How can a small protein grip a mostly helical surface where alanines and leucines, whose side chains offer only nonpolar contact, lie among serines and charged residues that need water or a polar partner? This is the problem posed by a site on a DUF4440 domain-containing protein from Pseudomonadota.

Target sequence: MSPHETDLATLRALNARFIHNFVTNDAAGHSTILHPDFIEIGTTGARQDRAAYLLEWASAFDPAVITYWDMRDENIAVYGDVALVRAATKWVRHGVTGMTCYTDTYLRVGAQWLCVQAQLTPVAEKNYPPDRTIVCEYHDGVQVAR

Starting minibinder, 91 residues: MAVRFKANGKQKFEILPSKAEGVEAKVAAGIFNANGQPVAQSKVLLLNKNSPKGAKLKISLDDDKGDEFTLHIRIDVKDPSKASVKVKRLN

Modelled complex:
Amino acid sequence: MSPHETDLATLRALNARFIHNFVTNDAAGHSTILHPDFIEIGTTGARQDRAAYLLEWASAFDPAVITYWDMRDENIAVYGDVALVRAATKWVRHGVTGMTCYTDTYLRVGAQWLCVQAQLTPVAEKNYPPDRTIVCEYHDGVQVAR
Amino acid sequence: MAVRFKANGKQKFEILPSKAEGVEAKVAAGIFNANGQPVAQSKVLLLNKNSPKGAKLKISLDDDKGDEFTLHIRIDVKDPSKASVKVKRLN
């Protein structure tokens, strides 16, 4: 496997772990993906530092409230030691359906890729990526086979 | 909000709302080691018009090595000027 193909495979696995860590409230495991300088810019434009973000991840997902969560429309670009992982999440919360897309910026640090920034954007319904682009999905917090 | 501390035995903290009565807010706390890994987490305190007076969060860590940790506190509120907390270290 070429170095480029290896990087893509690693980043795909990291993106899947990113989603899984959220669904399982695994803040400790998630901390291993995040760069020390990590920030999130959320759908309102608000910024969260690394600690605030991890505290949210420890308790934000509740399968009684969030009945659907996926990752879809994945697109990864590698520019040497920088990578952009783009995807979208369809969600159902309190019976309301929405979709958020994101760009996660990764830096190569030694032998690892670490996420240094997450940028989130709400997706208008006319722009929802189709279901055929789903990579992984969770129903009531349980990952289903594809 | 961040409070650095060294652990020598059991360390206990109370997080008390000092300005949040009548506001909707969520407060949570975590303790992180020097590598940025969370090692303790509080429950989430929901503050609203129905909250009892004197509501607080508790969080603790037991570590005998004298290592340095950071207590981080997250306050989710629509208007940050309407909510604040005080940290009380119990030992």

All structures and binding outcomes here are computer predictions, not measurements. Every swap is made in the binder, and each mutant is built from and compared with the template, the best design so far.

Problem 1. Does the Arg74Glu mutant hold the target more tightly?

Solution. Seemingly not; its predicted grip loosens. From a binder strand, Arg74 hydrogen-bonds to target Gln48 and the Ala52 backbone, lies against Ala52, Leu55 and Glu56, and forms a salt bridge with Glu56. Glutamate cannot donate those hydrogen bonds and probably repels that acid. The mutant has no reliable pose, and arginine stays.

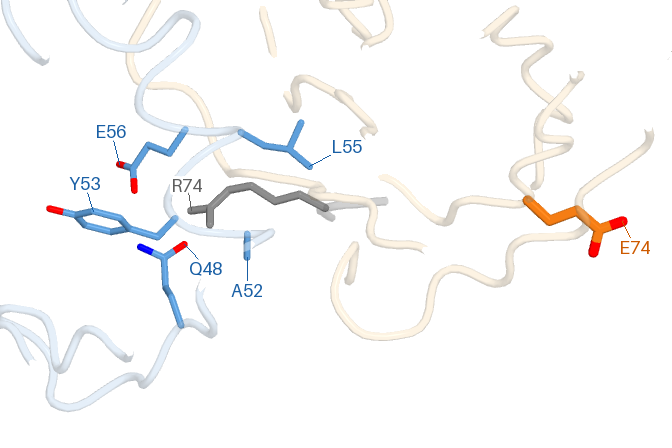
Arg74Glu overlaid on the template pose, with the old side chain gray, the new one orange, and target Gln48, Ala52, Leu55 and Glu56 blue. Throughout, dashed lines are the polar contacts of just the one model drawn; a bond that most other predictions lack is treated as absent in the text.

Problem 2. Does Leu46Lys represent an improvement in binding?

Solution. No; predicted binding is neither better nor worse. Neither side chain at this strand position keeps steady contact with the target, which may explain why the added charge matters little. The template is unchanged.

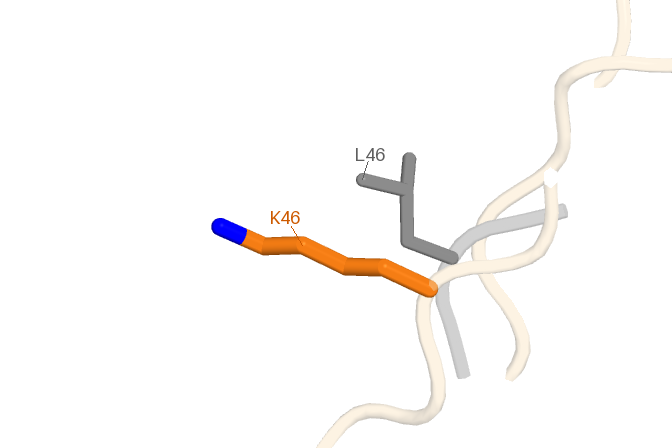
Leu46Lys, with no target residue near enough to draw.

Problem 3. Can Gln37Tyr/Gln41Leu out-bind the template?

Solution. No, it falls short in the prediction. The binder's loop residue Gln37 grazes target Ser31 and Thr32, while its strand residue Gln41 rests on target Ala58. Both amides give way to more hydrophobic groups, one a bulky ring. The mutant cannot be placed with confidence, and this pairing cannot tell us which swap is responsible. It is set aside.

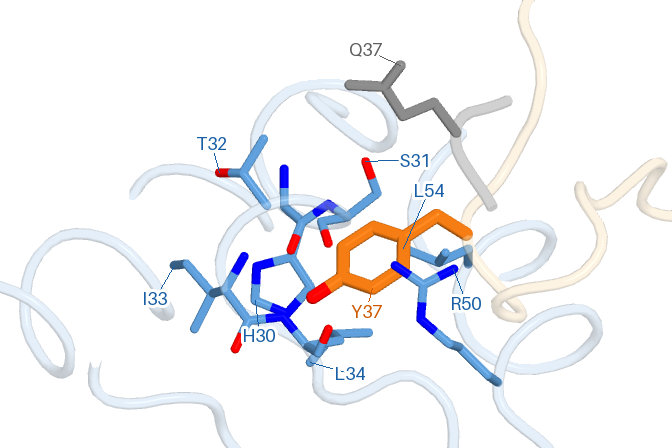
Gln37Tyr overlaid on the template pose, near target Ser31, Thr32, Arg50 and Leu54.

Problem 4. Would dropping His72Ala/Asn91Lys mean missing a better binder?

Solution. No, drop it; computed binding declines. Binder His72, on a strand, covers target Ala51, whereas the binder's terminal Asn91 has no lasting contact. Losing the ring is a plausible cause, but the swaps come together and the mutant's pose is uncertain.

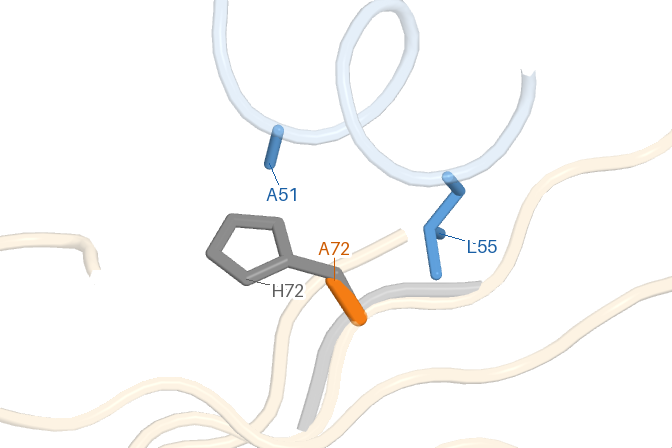
His72Ala overlaid on the template pose, near target Ala51 and Leu55.

Problem 5. Might Arg74Asp be expected to bind more poorly?

Solution. Yes, poorer binding is expected, and no dependable pose emerges. Aspartate lacks arginine's reach and its hydrogen-bond donors for target Gln48 and Ala52. Like glutamate, it would also bring negative charge toward target Glu56, so the two acids probably share a difficulty. Arginine stays.

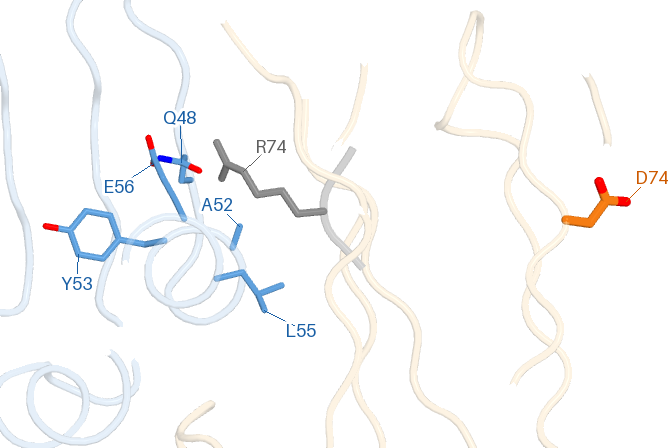
Arg74Asp overlaid on the template pose, near target Gln48, Ala52 and Glu56.

Problem 6. What does Phe32Val do to affinity?

Solution. It lowers predicted affinity. Binder Phe32 extends from a strand onto target Ala51, Leu54 and Leu55, a nonpolar patch of helix. Valine is also hydrophobic but is probably too short to span it. The mutant finds no convincing placement, and phenylalanine is kept.

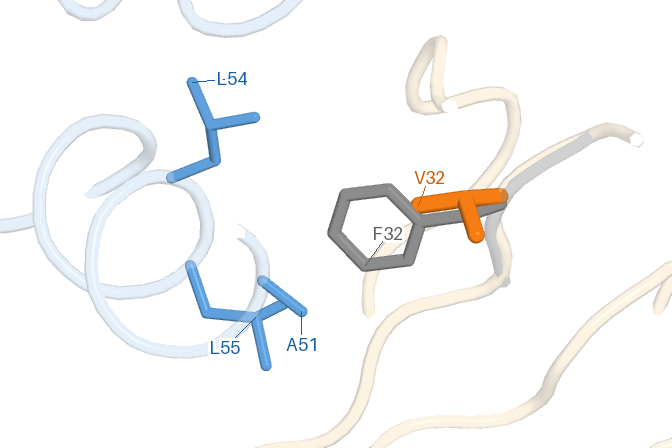
Phe32Val overlaid on the template pose, near target Ala51, Leu54 and Leu55.

Problem 7. Does Ala29Leu hold the target more tightly?

Solution. Seemingly not; the modelled hold weakens. Binder Ala29, on the same strand as Phe32, only brushes target Leu55. Leucine leaves the pose in doubt, perhaps because there is too little room for its branched side chain. Alanine stays.

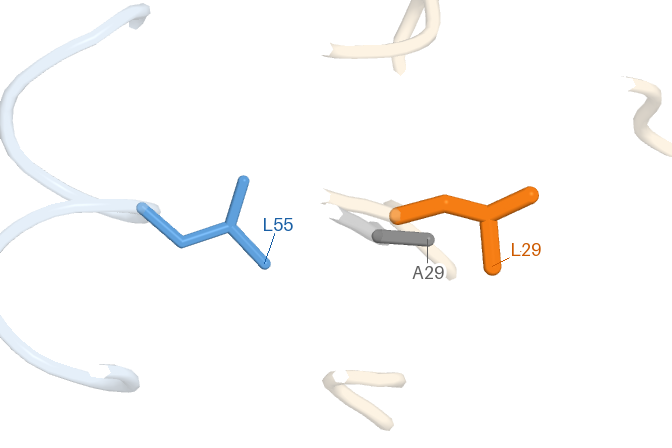
Ala29Leu beside target Leu55.

Problem 8. Does Ala28Val improve binding?

Solution. Yes, an improvement is predicted. This strand position makes only glancing contact with target Leu55 both before and after, so the contacts do not explain the gain. Valine favors strand geometry and may steady this part of the binder. The mutant becomes the template.

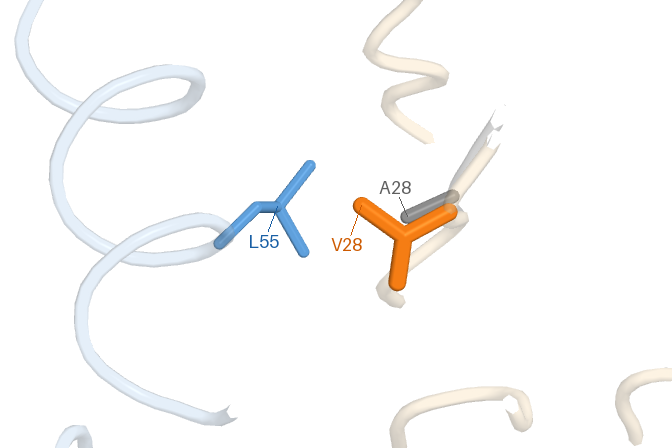
Ala28Val beside target Leu55.

Problem 9. Can His72Ile/Arg74Val out-bind the template?

Solution. No, it is predicted to fall short. In the template, His72 meets target Ala51, and binder Arg74 makes polar links to target Gln48, Ala52 and Glu56. Isoleucine and valine suit a strand, but their side chains cannot supply such links. No trustworthy pose results, the two effects cannot be separated, and neither swap is kept.

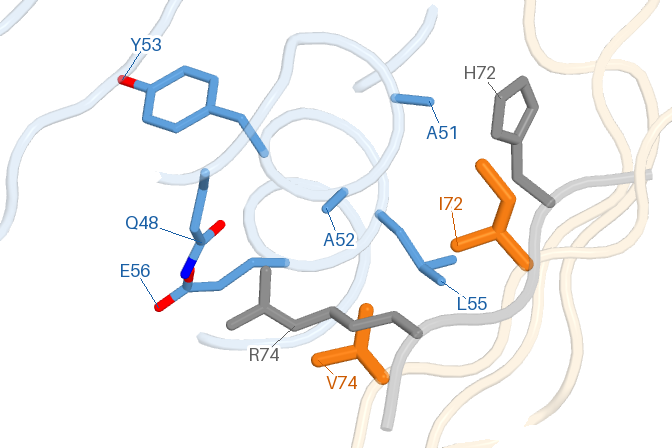
His72Ile/Arg74Val near target Gln48, Ala51, Ala52 and Glu56.

Problem 10. Would discarding Gly36Asp mean missing a better binder?

Solution. No, its computed binding is about the same. This binder loop position hydrogen-bonds to target Arg50 through the backbone, and aspartate preserves that bond. It gains no salt bridge with the arginine, a reminder that nearby opposite charges need not pair. Glycine stays.

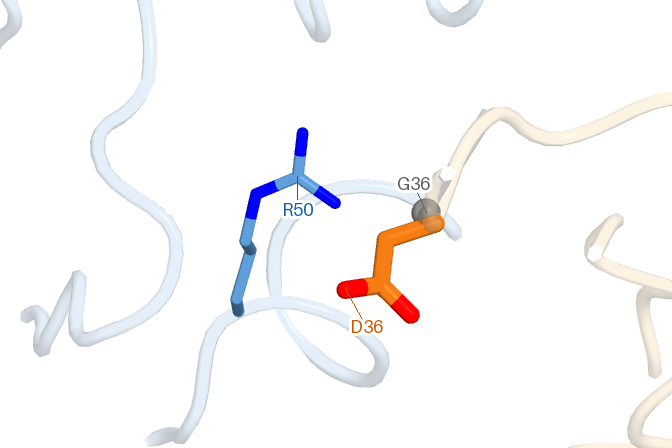
Gly36Asp beside target Arg50.

Problem 11. Might Pro38Glu be expected to bind more poorly?

Solution. Yes, far poorer binding is expected. Binder Pro38 sits in a loop against target Ala27 and Ala28, whose methyl groups could not compensate a carboxylate for lost water. That mismatch is a likely cause, although the mutant has no reliable pose to inspect. The template stands.

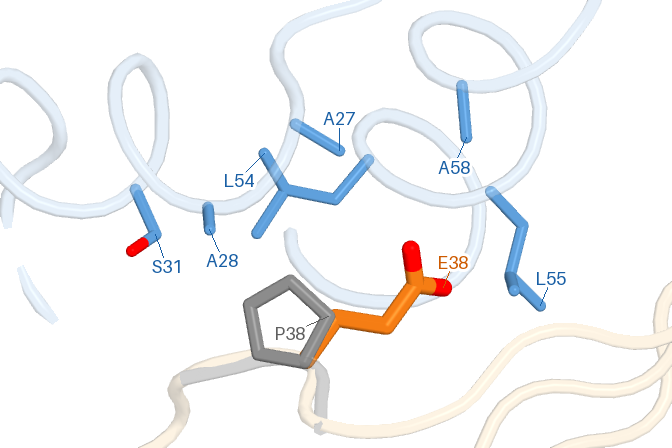
Pro38Glu overlaid on the template pose, near target Ala27, Ala28, Ser31 and Leu54.

Problem 12. What does Pro38Ile do to affinity?

Solution. It raises predicted affinity. Isoleucine retains contact with target Ala27 and Ala28, reaches Ser31 and Leu54, and adds a backbone hydrogen bond to Ser31. Glutamate also removes the proline ring, so the benefit probably depends on isoleucine's nonpolar bulk.

Elsewhere, binder Val28 settles against target Leu55 and Ser59, and binder Gln41 hydrogen-bonds to the backbone of target Asn25. Binder Phe32 loses contact with target Leu55, and binder Arg74 loses its salt bridge to target Glu56. This mutant becomes the template.

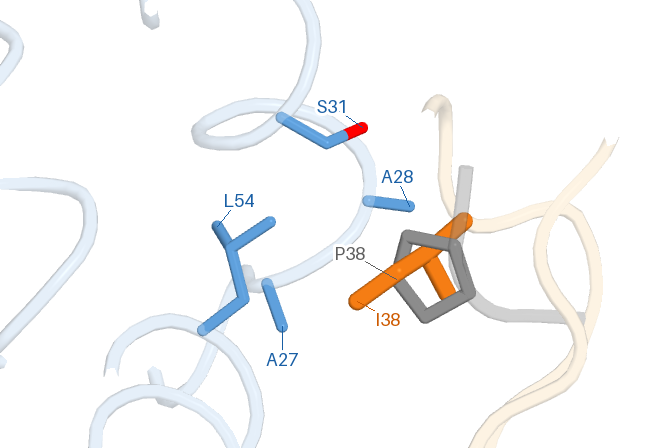
Pro38Ile among target Ala27, Ala28, Ser31 and Leu54.

Problem 13. Does Gln41Leu/Leu46Lys hold the target more tightly?

Solution. Seemingly yes, according to the prediction. Binder position 41 trades its hydrogen bond to target Asn25 for nonpolar contact with Ala58, while binder Lys46 has no steady partner. Binder Lys26 gains a hydrogen bond to target Ser59 as binder Val28 leaves that serine, and binder Phe32 regains target Leu55.

Leu46Lys alone is neutral in Problem 2, so Gln41Leu is the likelier contributor, though the template has since changed. That also casts suspicion on Gln37Tyr in Problem 3. Both of the present swaps are carried forward.

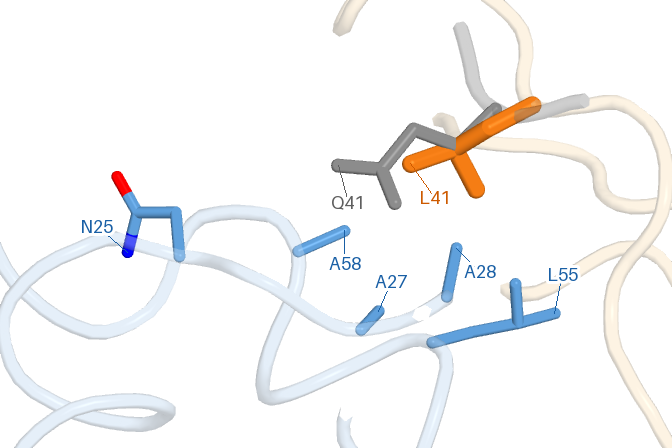
Gln41Leu near target Asn25, Ala27, Leu55 and Ala58.

Problem 14. Does Phe69Glu represent an improvement?

Solution. No; modelled binding is neither better nor worse. Replacing an aromatic ring with an acid is chemically drastic, but neither makes sustained target contact from this strand position. Binder Val28 slips off target Leu55 without evident cost. The swap is not adopted.

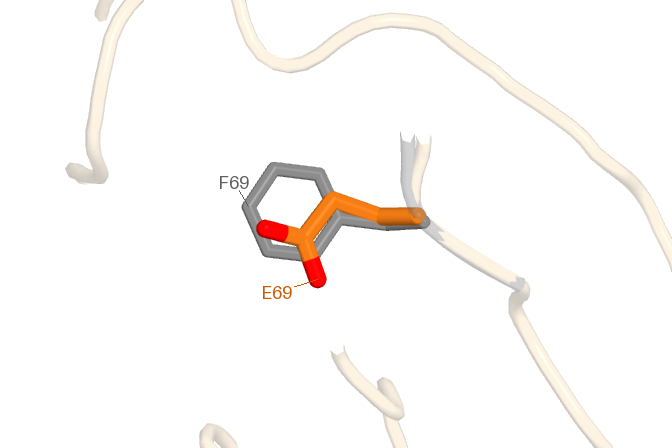
Phe69Glu, with no target residue near enough to draw.

Problem 15. Can Val44Thr out-bind the template?

Solution. No, the prediction is a tie. Both residues lean on target Ser59 from a binder loop. Threonine has nearly valine's shape, with a hydroxyl replacing a methyl, so shape may matter more than polarity here. Valine stays.

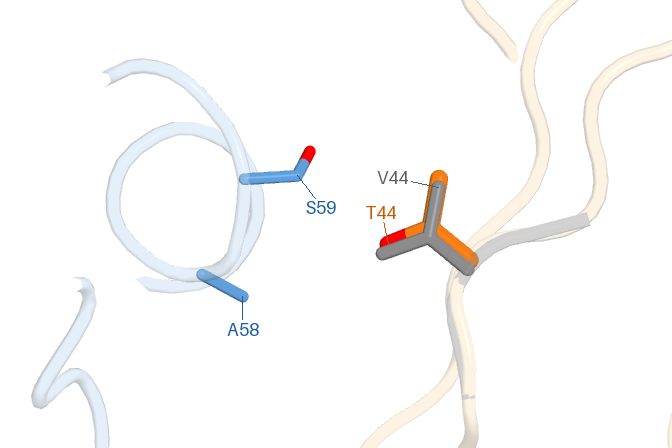
Val44Thr beside target Ala58 and Ser59.

Problem 16. Would leaving out His72Arg mean missing a better binder?

Solution. No, leave it out; predicted binding declines. Arginine still touches target Ala51 and adds a salt bridge to Asp49. Binder Lys46 also pairs with target Asp62, and binder Val28 meets target Ser59. However, binder Ile38 loses its contact with target Ala28 and its backbone bond to Ser31, and binder Lys26 shifts its hydrogen bond to the backbone of target Ser59. The new charge pairs apparently do not repay the disturbance.

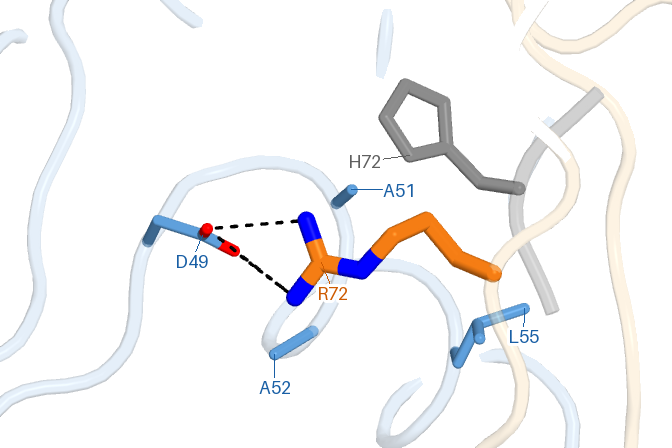
His72Arg near target Asp49, Ala51, Ala52 and Leu55.

Problem 17. Might Gly36Asn be expected to bind more poorly?

Solution. Yes, much poorer binding is expected. The backbone bond to target Arg50 survives, but binder Lys26 loses its hydrogen bond to target Ser59, and binder Phe32 parts from target Leu55. Similarly sized aspartate is tolerated on an earlier template, so neither bulk nor a need for glycine is a sufficient explanation, and the local contacts leave the large drop unexplained. Glycine stays.

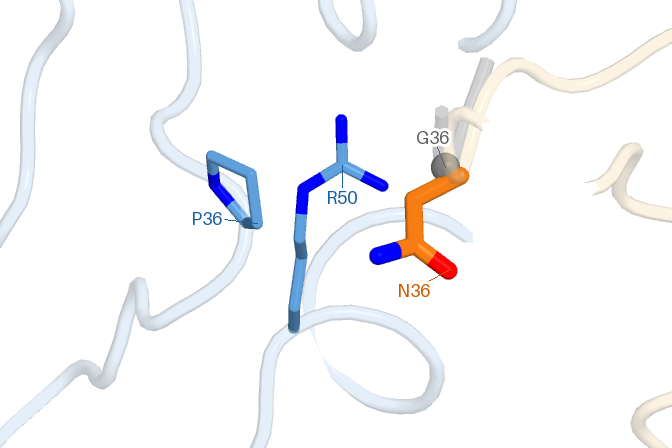
Gly36Asn near target Pro36 and Arg50.

The best design overall is the mutant from Problem 13, which carries Ala28Val/Pro38Ile/Gln41Leu/Leu46Lys. Its interface is modelled with confidence, and its predicted binding is far better than that of the start.

Final sequence: MAVRFKANGKQKFEILPSKAEGVEAKVVAGIFNANGQIVALSKVLKLNKNSPKGAKLKISLDDDKGDEFTLHIRIDVKDPSKASVKVKRLN

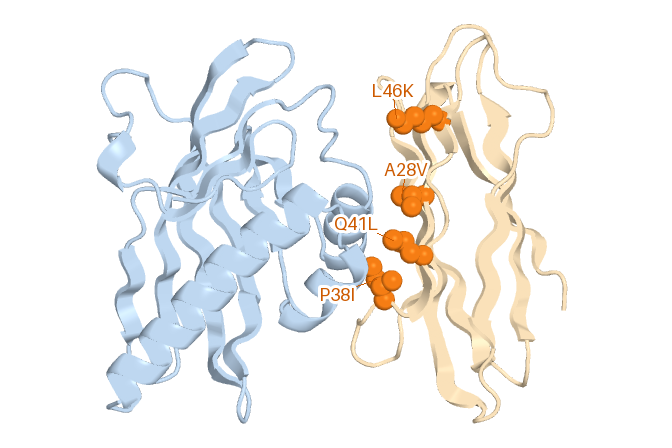
The final complex, with the target pale blue, the binder pale orange, and side chains that differ from the start as orange spheres.

For this target, the predictions favor well-fitted nonpolar side chains on the helical patches. These are an aromatic ring at binder position 32 over target Ala51, Leu54 and Leu55; isoleucine at 38 against target Ala27, Ala28 and Ser31; and probably leucine at 41 on target Ala58. Beside target Leu55, they prefer valine at binder position 28 but a small alanine at 29.

They also favor arginine at binder position 74, hydrogen-bonding to target Gln48 and the Ala52 backbone, and histidine at 72 over target Ala51. Binder position 36 holds target Arg50 by a backbone bond, with glycine or aspartate acceptable. Target Ser59 is met by binder Lys26 and by valine or threonine at 44, while binder positions 46 and 69 tolerate the charges tried.

The predictions argue against acids at binder positions 38 and 74, valine at 32, leucine at 29, asparagine at 36, and arginine at 72, where extra salt bridges come with the loss of existing contacts.